Interviewer: The target is a GIY-YIG domain-containing protein, with the sequence MDLRNYGFVKVGRWKLNENIKSGIDFELMDFKEERVIYAFVVDGETKYIGICESSKRTLEDRMIKFKYSQGGGTNKRIADEIKKCLENGKTVEIFALKLELVVQYKGLEVDLIRGLEYPLIEKLDPEWNIMKN

The starting minibinder is NKEDEEEILKKVEQLKKNAKYIINNKGSTDDIEELISQYYDLLDKYDDEKYDSEKLDDAMIELEYLFKELIEKMKKQQ

In silico complex, binder last:
């Protein structure tokens, strides 16, 4: 699994829950309040790479957006993919990468989480990421 | 298309009003899930469009506080 080579660790999973409108719920065992790069892994295959966009947003915040997704955006599309996998008896695991490294260019702090998103998507080519240019 | 500041601020105030009403009146789980969805859609817009507005920033802080409380309430019920 290439994710562990980049420092990702397993932090949780998705599960079915018919009492929730999306049909899915999540369980996080670590990194709830961290700003991360995260990945969804289905039966050992990386299907999606995403990030916590803002320094004020946590992994849990991001998972809540999938859980309570409605309408027809990326959040709803990914939540539907998660549900389909779970309904077919597959596992959907949540991995996360926490970056504590501070990088500066001539006094300008570089946001590594934003900066690594697209390189990781290009390297891993996850099926659920559709804008890979 | 970027929503102007006054349009997004109206949505923020309406969400705040609706959240307070549900907190005080035991709204249905369906109603609460819809409000949470609307809140996160609004957060996406606020984060993406990077408004330069102290007034909107202050309103969003109040809204975030309310929705953190509402989300914790939902976790205890589920």
């Amino acid at each position: 699994m290439d994710l562990r080579n980049y420092g990702f660790v397993k932090v949780g999973r998705w599960k079915l829950n018919e009492n929730i409108k999306s049909g899915i719920d999540f369980e996080l065992m670590d990194f709830k309040e961290e700003r991360v790069i995260y990945a969804f892994v289905v039966d050992g295959e990386t299907k999606y790479i995403g990030i916590c966009e803002s320094s004020k947003r946590t992994l849990e915040d991001r998972m809540i957006k999938f859980k309570y997704s409605q309408g027809g955006g990326t959040n709803k599309r990914i939540a539907d993919e998660i549900k389909k996998c779970l309904e077919n008896g597959k596992t959907v695991e949540i991995f996360a990468l926490k970056l504590e490294l501070v990088v500066q260019y001539k006094g300008l702090e570089v946001d590594l989480i934003r900066g690594l998103e697209y390189p990781l998507i290009e390297k891993l080519d996850p099926e659920w990421n559709i804008m890979k240019n | 298309n970027k929503e102007d500041e006054e349009e997004i601020l109206k949505k923020v105030e309406q969400l705040k009003k609706n959240a307070k009403y549900i907190i005080n009146n035991k709204g249905s789980t369906d109603d609460i899930e819809e409000l949470i969805s609307q809140y996160y859609d609004l957060l996406d817009k606020y984060d993406d469009e990077k408004y330069d507005s102290e007034k909107l920033d202050d309103a969003m802080i109040e809204l975030e506080y309310l929705f953190k409380e509402l989300i914790e309430k939902m976790k205890k019920q589920q």

Designer: However plausible they seem, all the structures and binding effects here are computed, not measured.

Interviewer: The binder's I36, in helix 2, rests against target Y68. Does I36->M weaken binding?

Designer: Yes, it is predicted to. No reliable bound arrangement emerges. Branched isoleucine may fit the aromatic ring better than flexible methionine does.

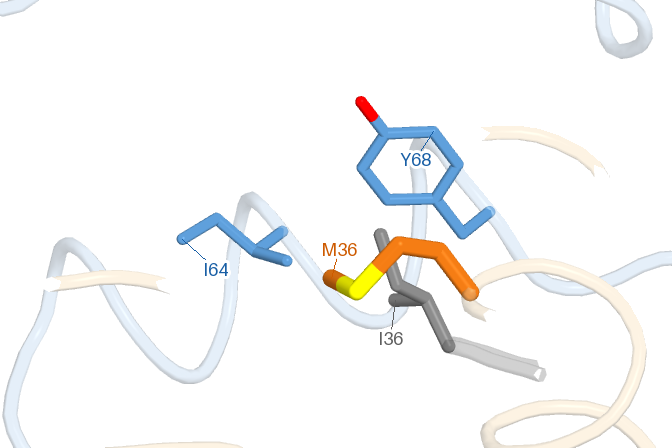
I36->M beside target I64 and Y68, with the old side chain gray, the new one orange and target residues blue. Here and below, any dashes link polar atoms that lie close in one sampled model; the text goes by what most predictions agree on, which may be fewer bonds.

Interviewer: The binder's terminal Q78 touches target I20 and hydrogen-bonds to K67 and Y68. Does Q78->L improve or worsen binding?

Designer: Neither; the prediction is about neutral, so the starting design stays. Leucine keeps the I20 contact without the hydrogen bonds, suggesting they are dispensable or offset by hydrophobic packing.

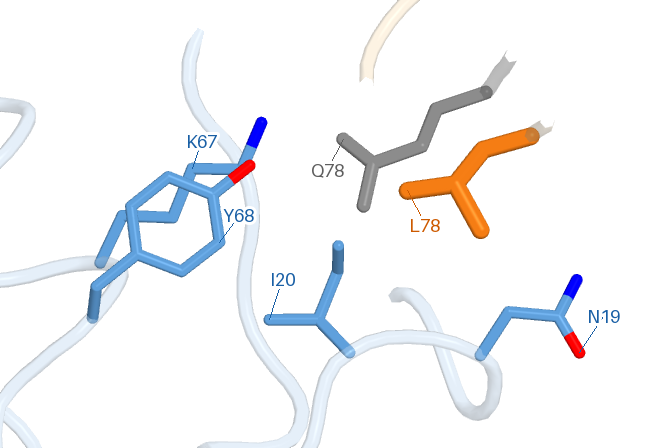
Q78->L with target N19, I20, K67 and Y68.

Interviewer: Binder E64, in helix 3, has no stable contact with the target. Is E64->H tolerated without loss of affinity?

Designer: No, predicted affinity falls, and the docking becomes uncertain. The contacts don't explain this, though a negative charge near target R57 may help.

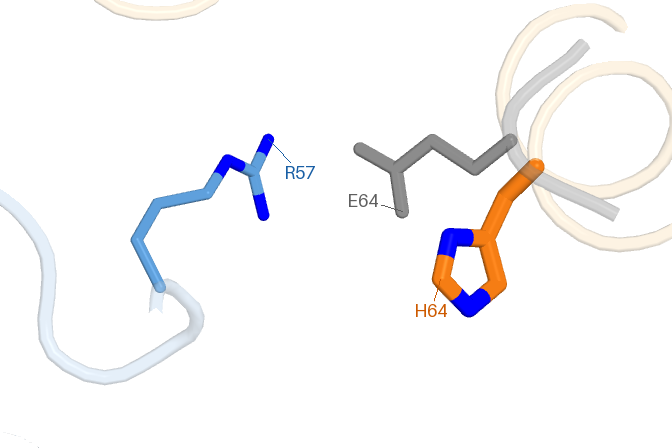
E64->H near target R57.

Interviewer: In binder helix 2, D47 forms a salt bridge with target R57. Is D47->Q a neutral change?

Designer: No, it is predicted to be detrimental, with no convincing complex. Glutamine can hydrogen-bond but lacks the charge that probably holds the arginine.

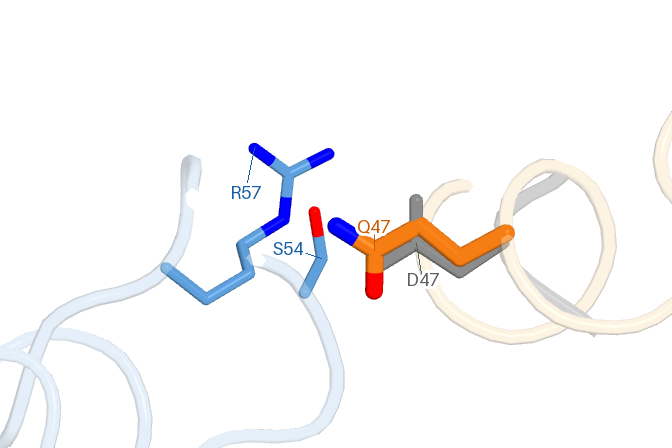
D47->Q, overlaid on the earlier design's pose, with target S54 and R57.

Interviewer: Y40, in the same helix, hydrogen-bonds to target D61 and lies against D61, I64 and K65. Compared with the current lead, does Y40->R improve binding?

Designer: No, predicted binding declines sharply, and the binder finds no dependable position. Arginine might pair with D61, but it gives up the ring and brings positive charge near K65.

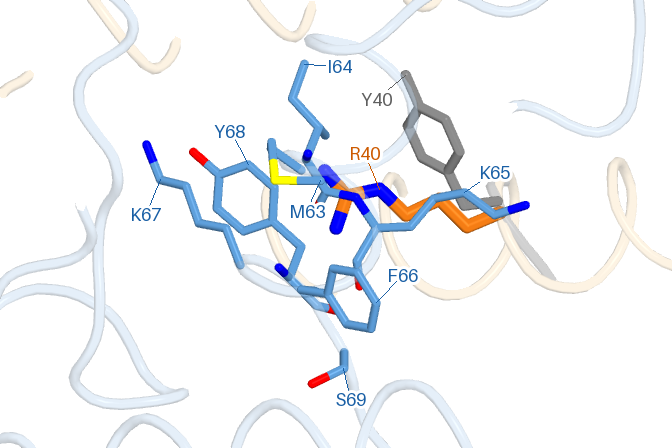
Y40->R, overlaid on the earlier design's pose, with target residues M63 through S69.

Interviewer: E33, also in helix 2, touches target K21 and Y68 and hydrogen-bonds to the K21 backbone. Does the E33->M mutant bind less or more avidly?

Designer: Less avidly, by prediction, and its placement is unclear. Methionine has similar reach but probably cannot replace that backbone hydrogen bond.

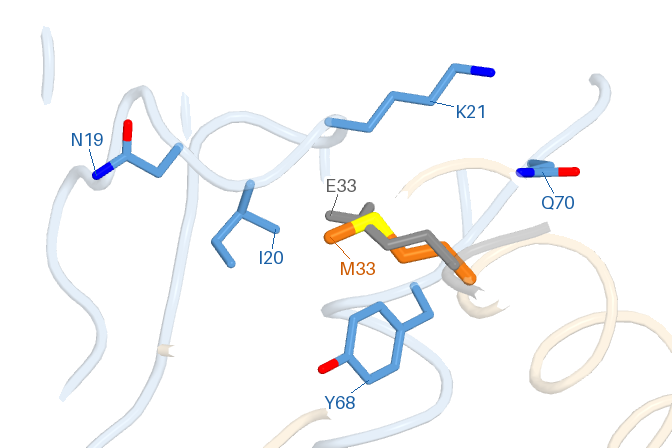
E33->M with target N19, I20, K21, Y68 and Q70.

Interviewer: Back to the binder's Y40, against target D61, I64 and K65. Does Y40->H weaken binding?

Designer: Yes, greatly in the prediction, leaving no trustworthy pose. Histidine is aromatic, but is likely too short and polar to both cover I64 and reach D61.

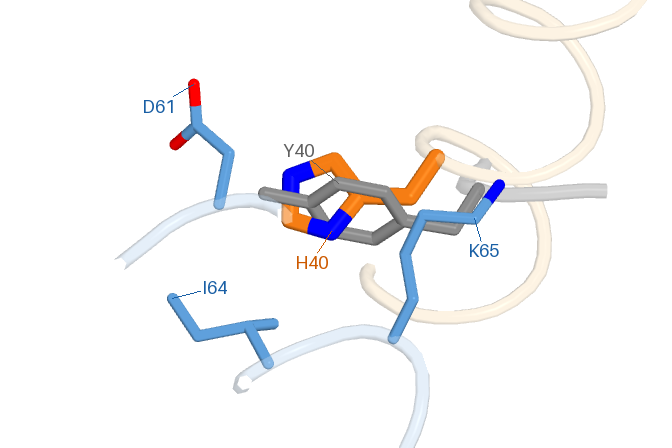
Y40->H with target D61, I64 and K65.

Interviewer: In binder helix 2, E34 grazes target Q70 and S37 sits against it. Do E34->N and S37->A together improve or worsen binding?

Designer: They improve predicted binding, and this mutant becomes the current lead. N34 hydrogen-bonds to target K21 and Q70, A37 keeps the Q70 contact, and binder D30 gains a salt bridge with K21. The amide may suit these polar partners, and alanine favors a helix, but the mutations' contributions can't be separated.

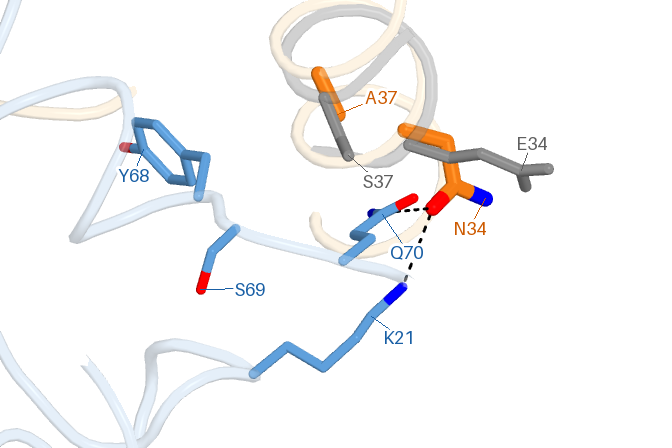
E34->N and S37->A with target K21, Y68, S69 and Q70.

Interviewer: In this lead, I36 contacts target Y68, while Q78 touches I20 and hydrogen-bonds to K67. Are I36->Y and Q78->E tolerated together?

Designer: No, much of the predicted affinity is lost, and no clear binding mode remains. Tyrosine could crowd Y68, or the added charge could disturb the binder's tail; either might be responsible.

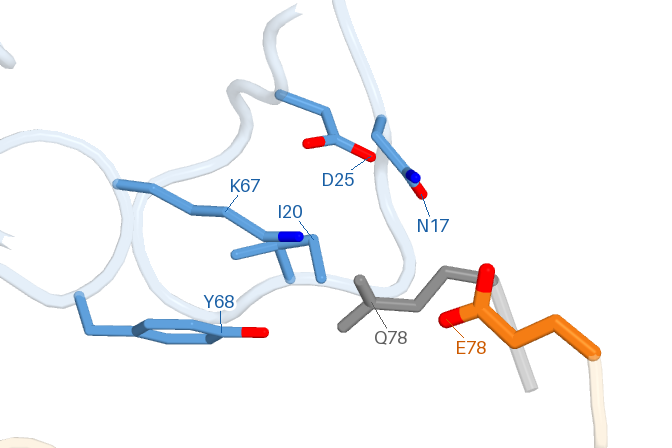
Q78->E, overlaid on the earlier design's pose, with target N17, I20, D25, K67 and Y68.

Interviewer: Binder D47 now touches target S54 as well as pairing with R57, and Q77 in helix 3 has no lasting contact. Is D47->E with Q77->L neutral?

Designer: Yes, roughly neutral in the prediction, so the lead is unchanged. E47 lies against R57 and keeps the salt bridge, L77 stays uninvolved, and binder Q78 gains a hydrogen bond to target Y68. Given the glutamine result, charge seems more important than length at 47.

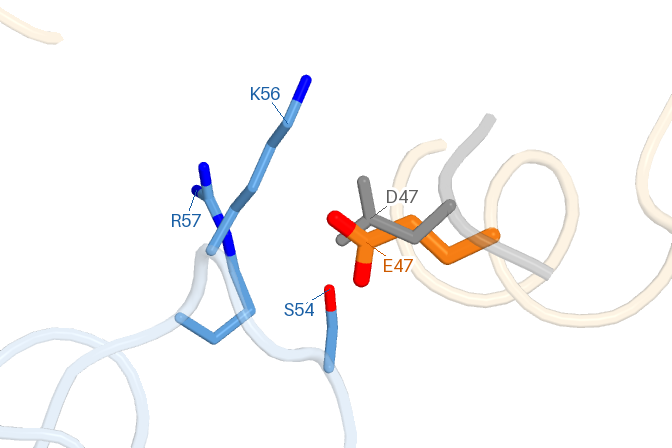
D47->E with target S54, K56 and R57.

Interviewer: In the current lead, E64 forms a salt bridge with target R57. Does E64->Y improve on that lead?

Designer: No, computed binding declines, and the complex is poorly defined. Like histidine, tyrosine removes the negative charge, which is the likely cost.

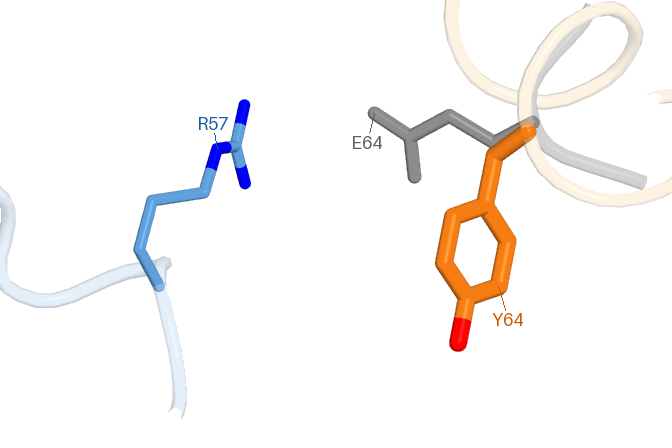
E64->Y beside target R57.

Interviewer: Binder Y40 still hydrogen-bonds to target D61 and packs against D61, I64 and K65. Does Y40->F bind less or more avidly?

Designer: Less avidly, the prediction says. Phenylalanine retains I64 and K65 but loses D61. The penalty is milder than with arginine or histidine, suggesting that both the six-membered ring and its hydroxyl contribute.

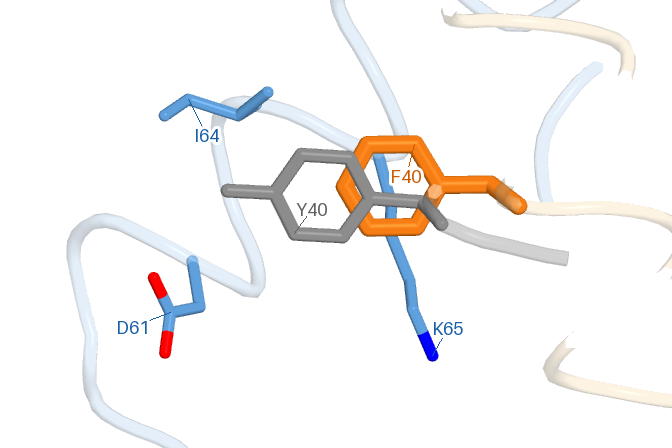
Y40->F with target D61, I64 and K65.

Interviewer: Binder E33 touches target I20, K21 and Y68 and bonds to the K21 backbone. Does E33->L, combined with Y40->F at the D61 contact, weaken binding?

Designer: Yes, the predicted loss is large, with no credible docking. It exceeds that of Y40->F alone, so leucine appears to add harm, perhaps because, like methionine, it cannot make the backbone hydrogen bond.

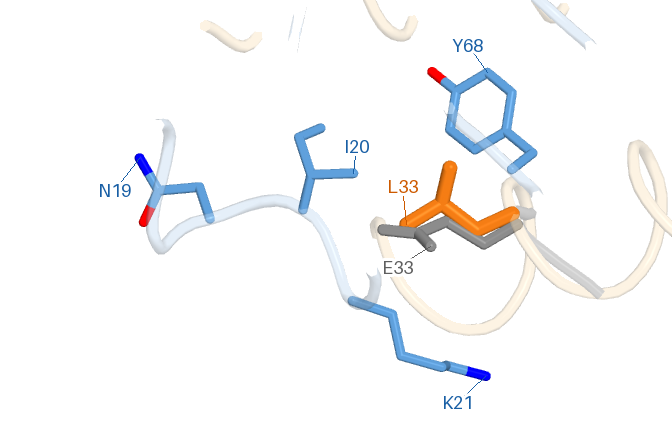
E33->L, overlaid on the earlier design's pose, with target N19, I20, K21 and Y68.

Interviewer: M74, in binder helix 3, leans on target Y68. Does M74->I improve or worsen binding?

Designer: It greatly improves predicted binding and is carried forward. I74 only brushes Y68, while binder Q78 trades its hydrogen bond to target K67 for one to Y68 and a backbone hydrogen bond to N17. The shorter side chain may let the tail settle against the target.

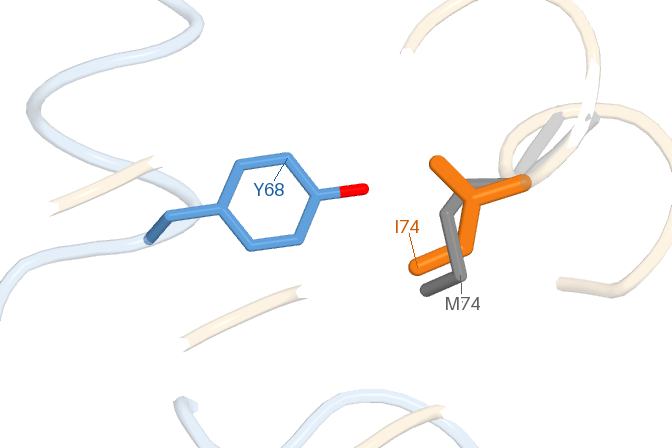
M74->I beside target Y68.

Interviewer: Nearby, binder I71 packs against target I64. Is I71->M tolerated without loss of affinity?

Designer: No, modelled affinity drops. M71 leaves I64 and just skims Y68. Binder N34 loses its hydrogen bond to target K21, and Q78 loses N17 and I20. Isoleucine's compact shape probably helps seat this helix.

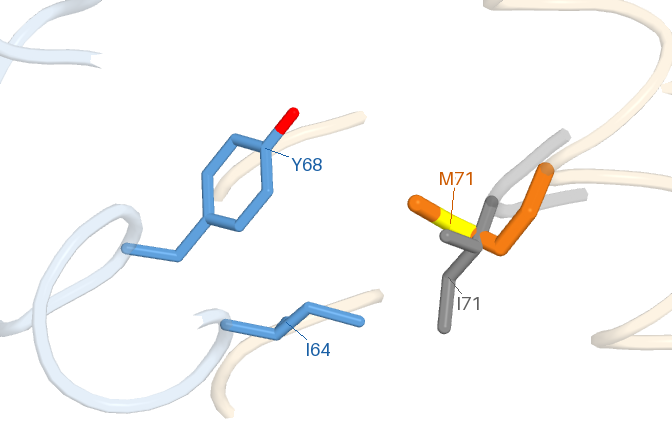
I71->M with target I64 and Y68.

Interviewer: K26 sits in a binder loop with no persistent target contact. Is K26->P neutral?

Designer: No, it is predicted to be beneficial, giving a new lead. Proline makes no steady contact either. Binder D30 and N34 lose their bonds to target K21, and binder K75 loses its salt bridge with target E60. Contacts don't explain the gain; proline may stiffen the loop before helix 2.

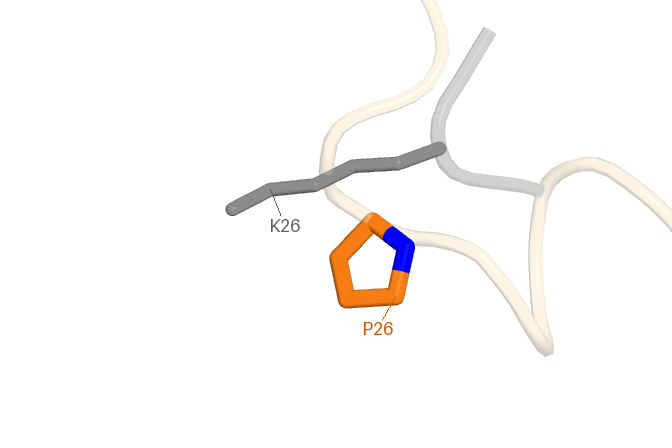
K26->P, with no target residue close enough to be drawn.

Interviewer: Binder E64 still pairs with target R57. Does E64->Y improve binding over this lead?

Designer: No, predicted binding falls steeply. Y64 finds no steady partner, and the return of binder K75's salt bridge with target E60 doesn't compensate. Again, R57 appears to need an acid here.

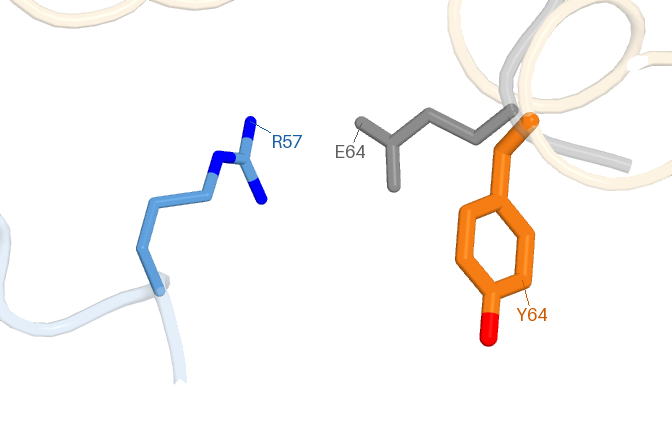
E64->Y in the proline-containing design, near target R57.

Interviewer: L43, in binder helix 2, lies against target R57. Does L43->M bind less or more avidly than the current lead?

Designer: It is expected to bind less avidly. M43 still touches R57 and binder K75 regains target E60, but binder D47 loses its hydrogen bond to target S54. Leucine may better support the local geometry.

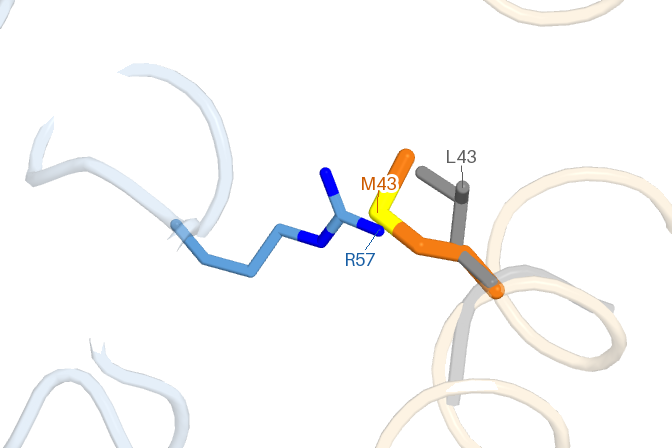
L43->M beside target R57.

Interviewer: Which design comes out best overall?

Designer: The one carrying K26->P, E34->N, S37->A and M74->I. It has a confidently modelled interface and far better predicted binding than the start. Its sequence is NKEDEEEILKKVEQLKKNAKYIINNPGSTDDIENLIAQYYDLLDKYDDEKYDSEKLDDAMIELEYLFKELIEKIKKQQ

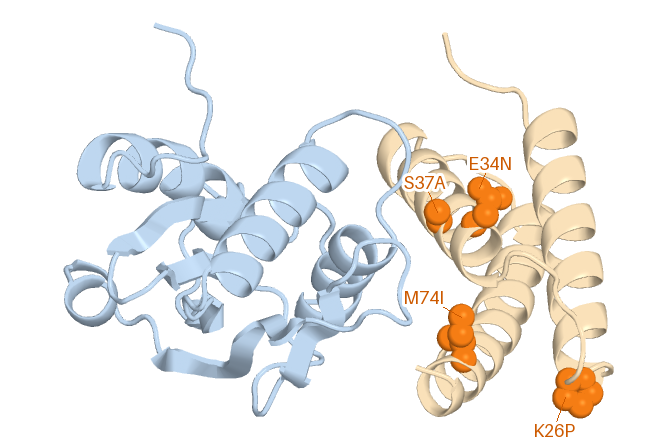
The final complex, with the target pale blue, the binder pale orange and side chains that differ from the start as orange spheres.

Interviewer: What does this target want from a binder?

Designer: The predictions favor tyrosine at binder position 40, covering target I64 and K65 and hydrogen-bonding to D61. Binder D44 pairs with K65, though no mutant tests it. Around target R57, they favor acids at binder positions 47 and 64 and leucine at 43.

On the other side, they favor binder E33 for the target's K21 backbone, and N34 with A37 beside target Q70. Isoleucine is preferred at binder 36 against target Y68, at 71 against target I64, and at 74, where it may leave room for the tail. Binder Q78 reaches target N17, I20 and Y68, although leucine serves about as well there in the starting design. Away from the interface, proline is favored at 26.

The predictions argue against removing the charges facing R57, replacing the binder's Y40, making position 33 hydrophobic, or putting methionine in place of the branched side chains at 36, 43, 71 and 74.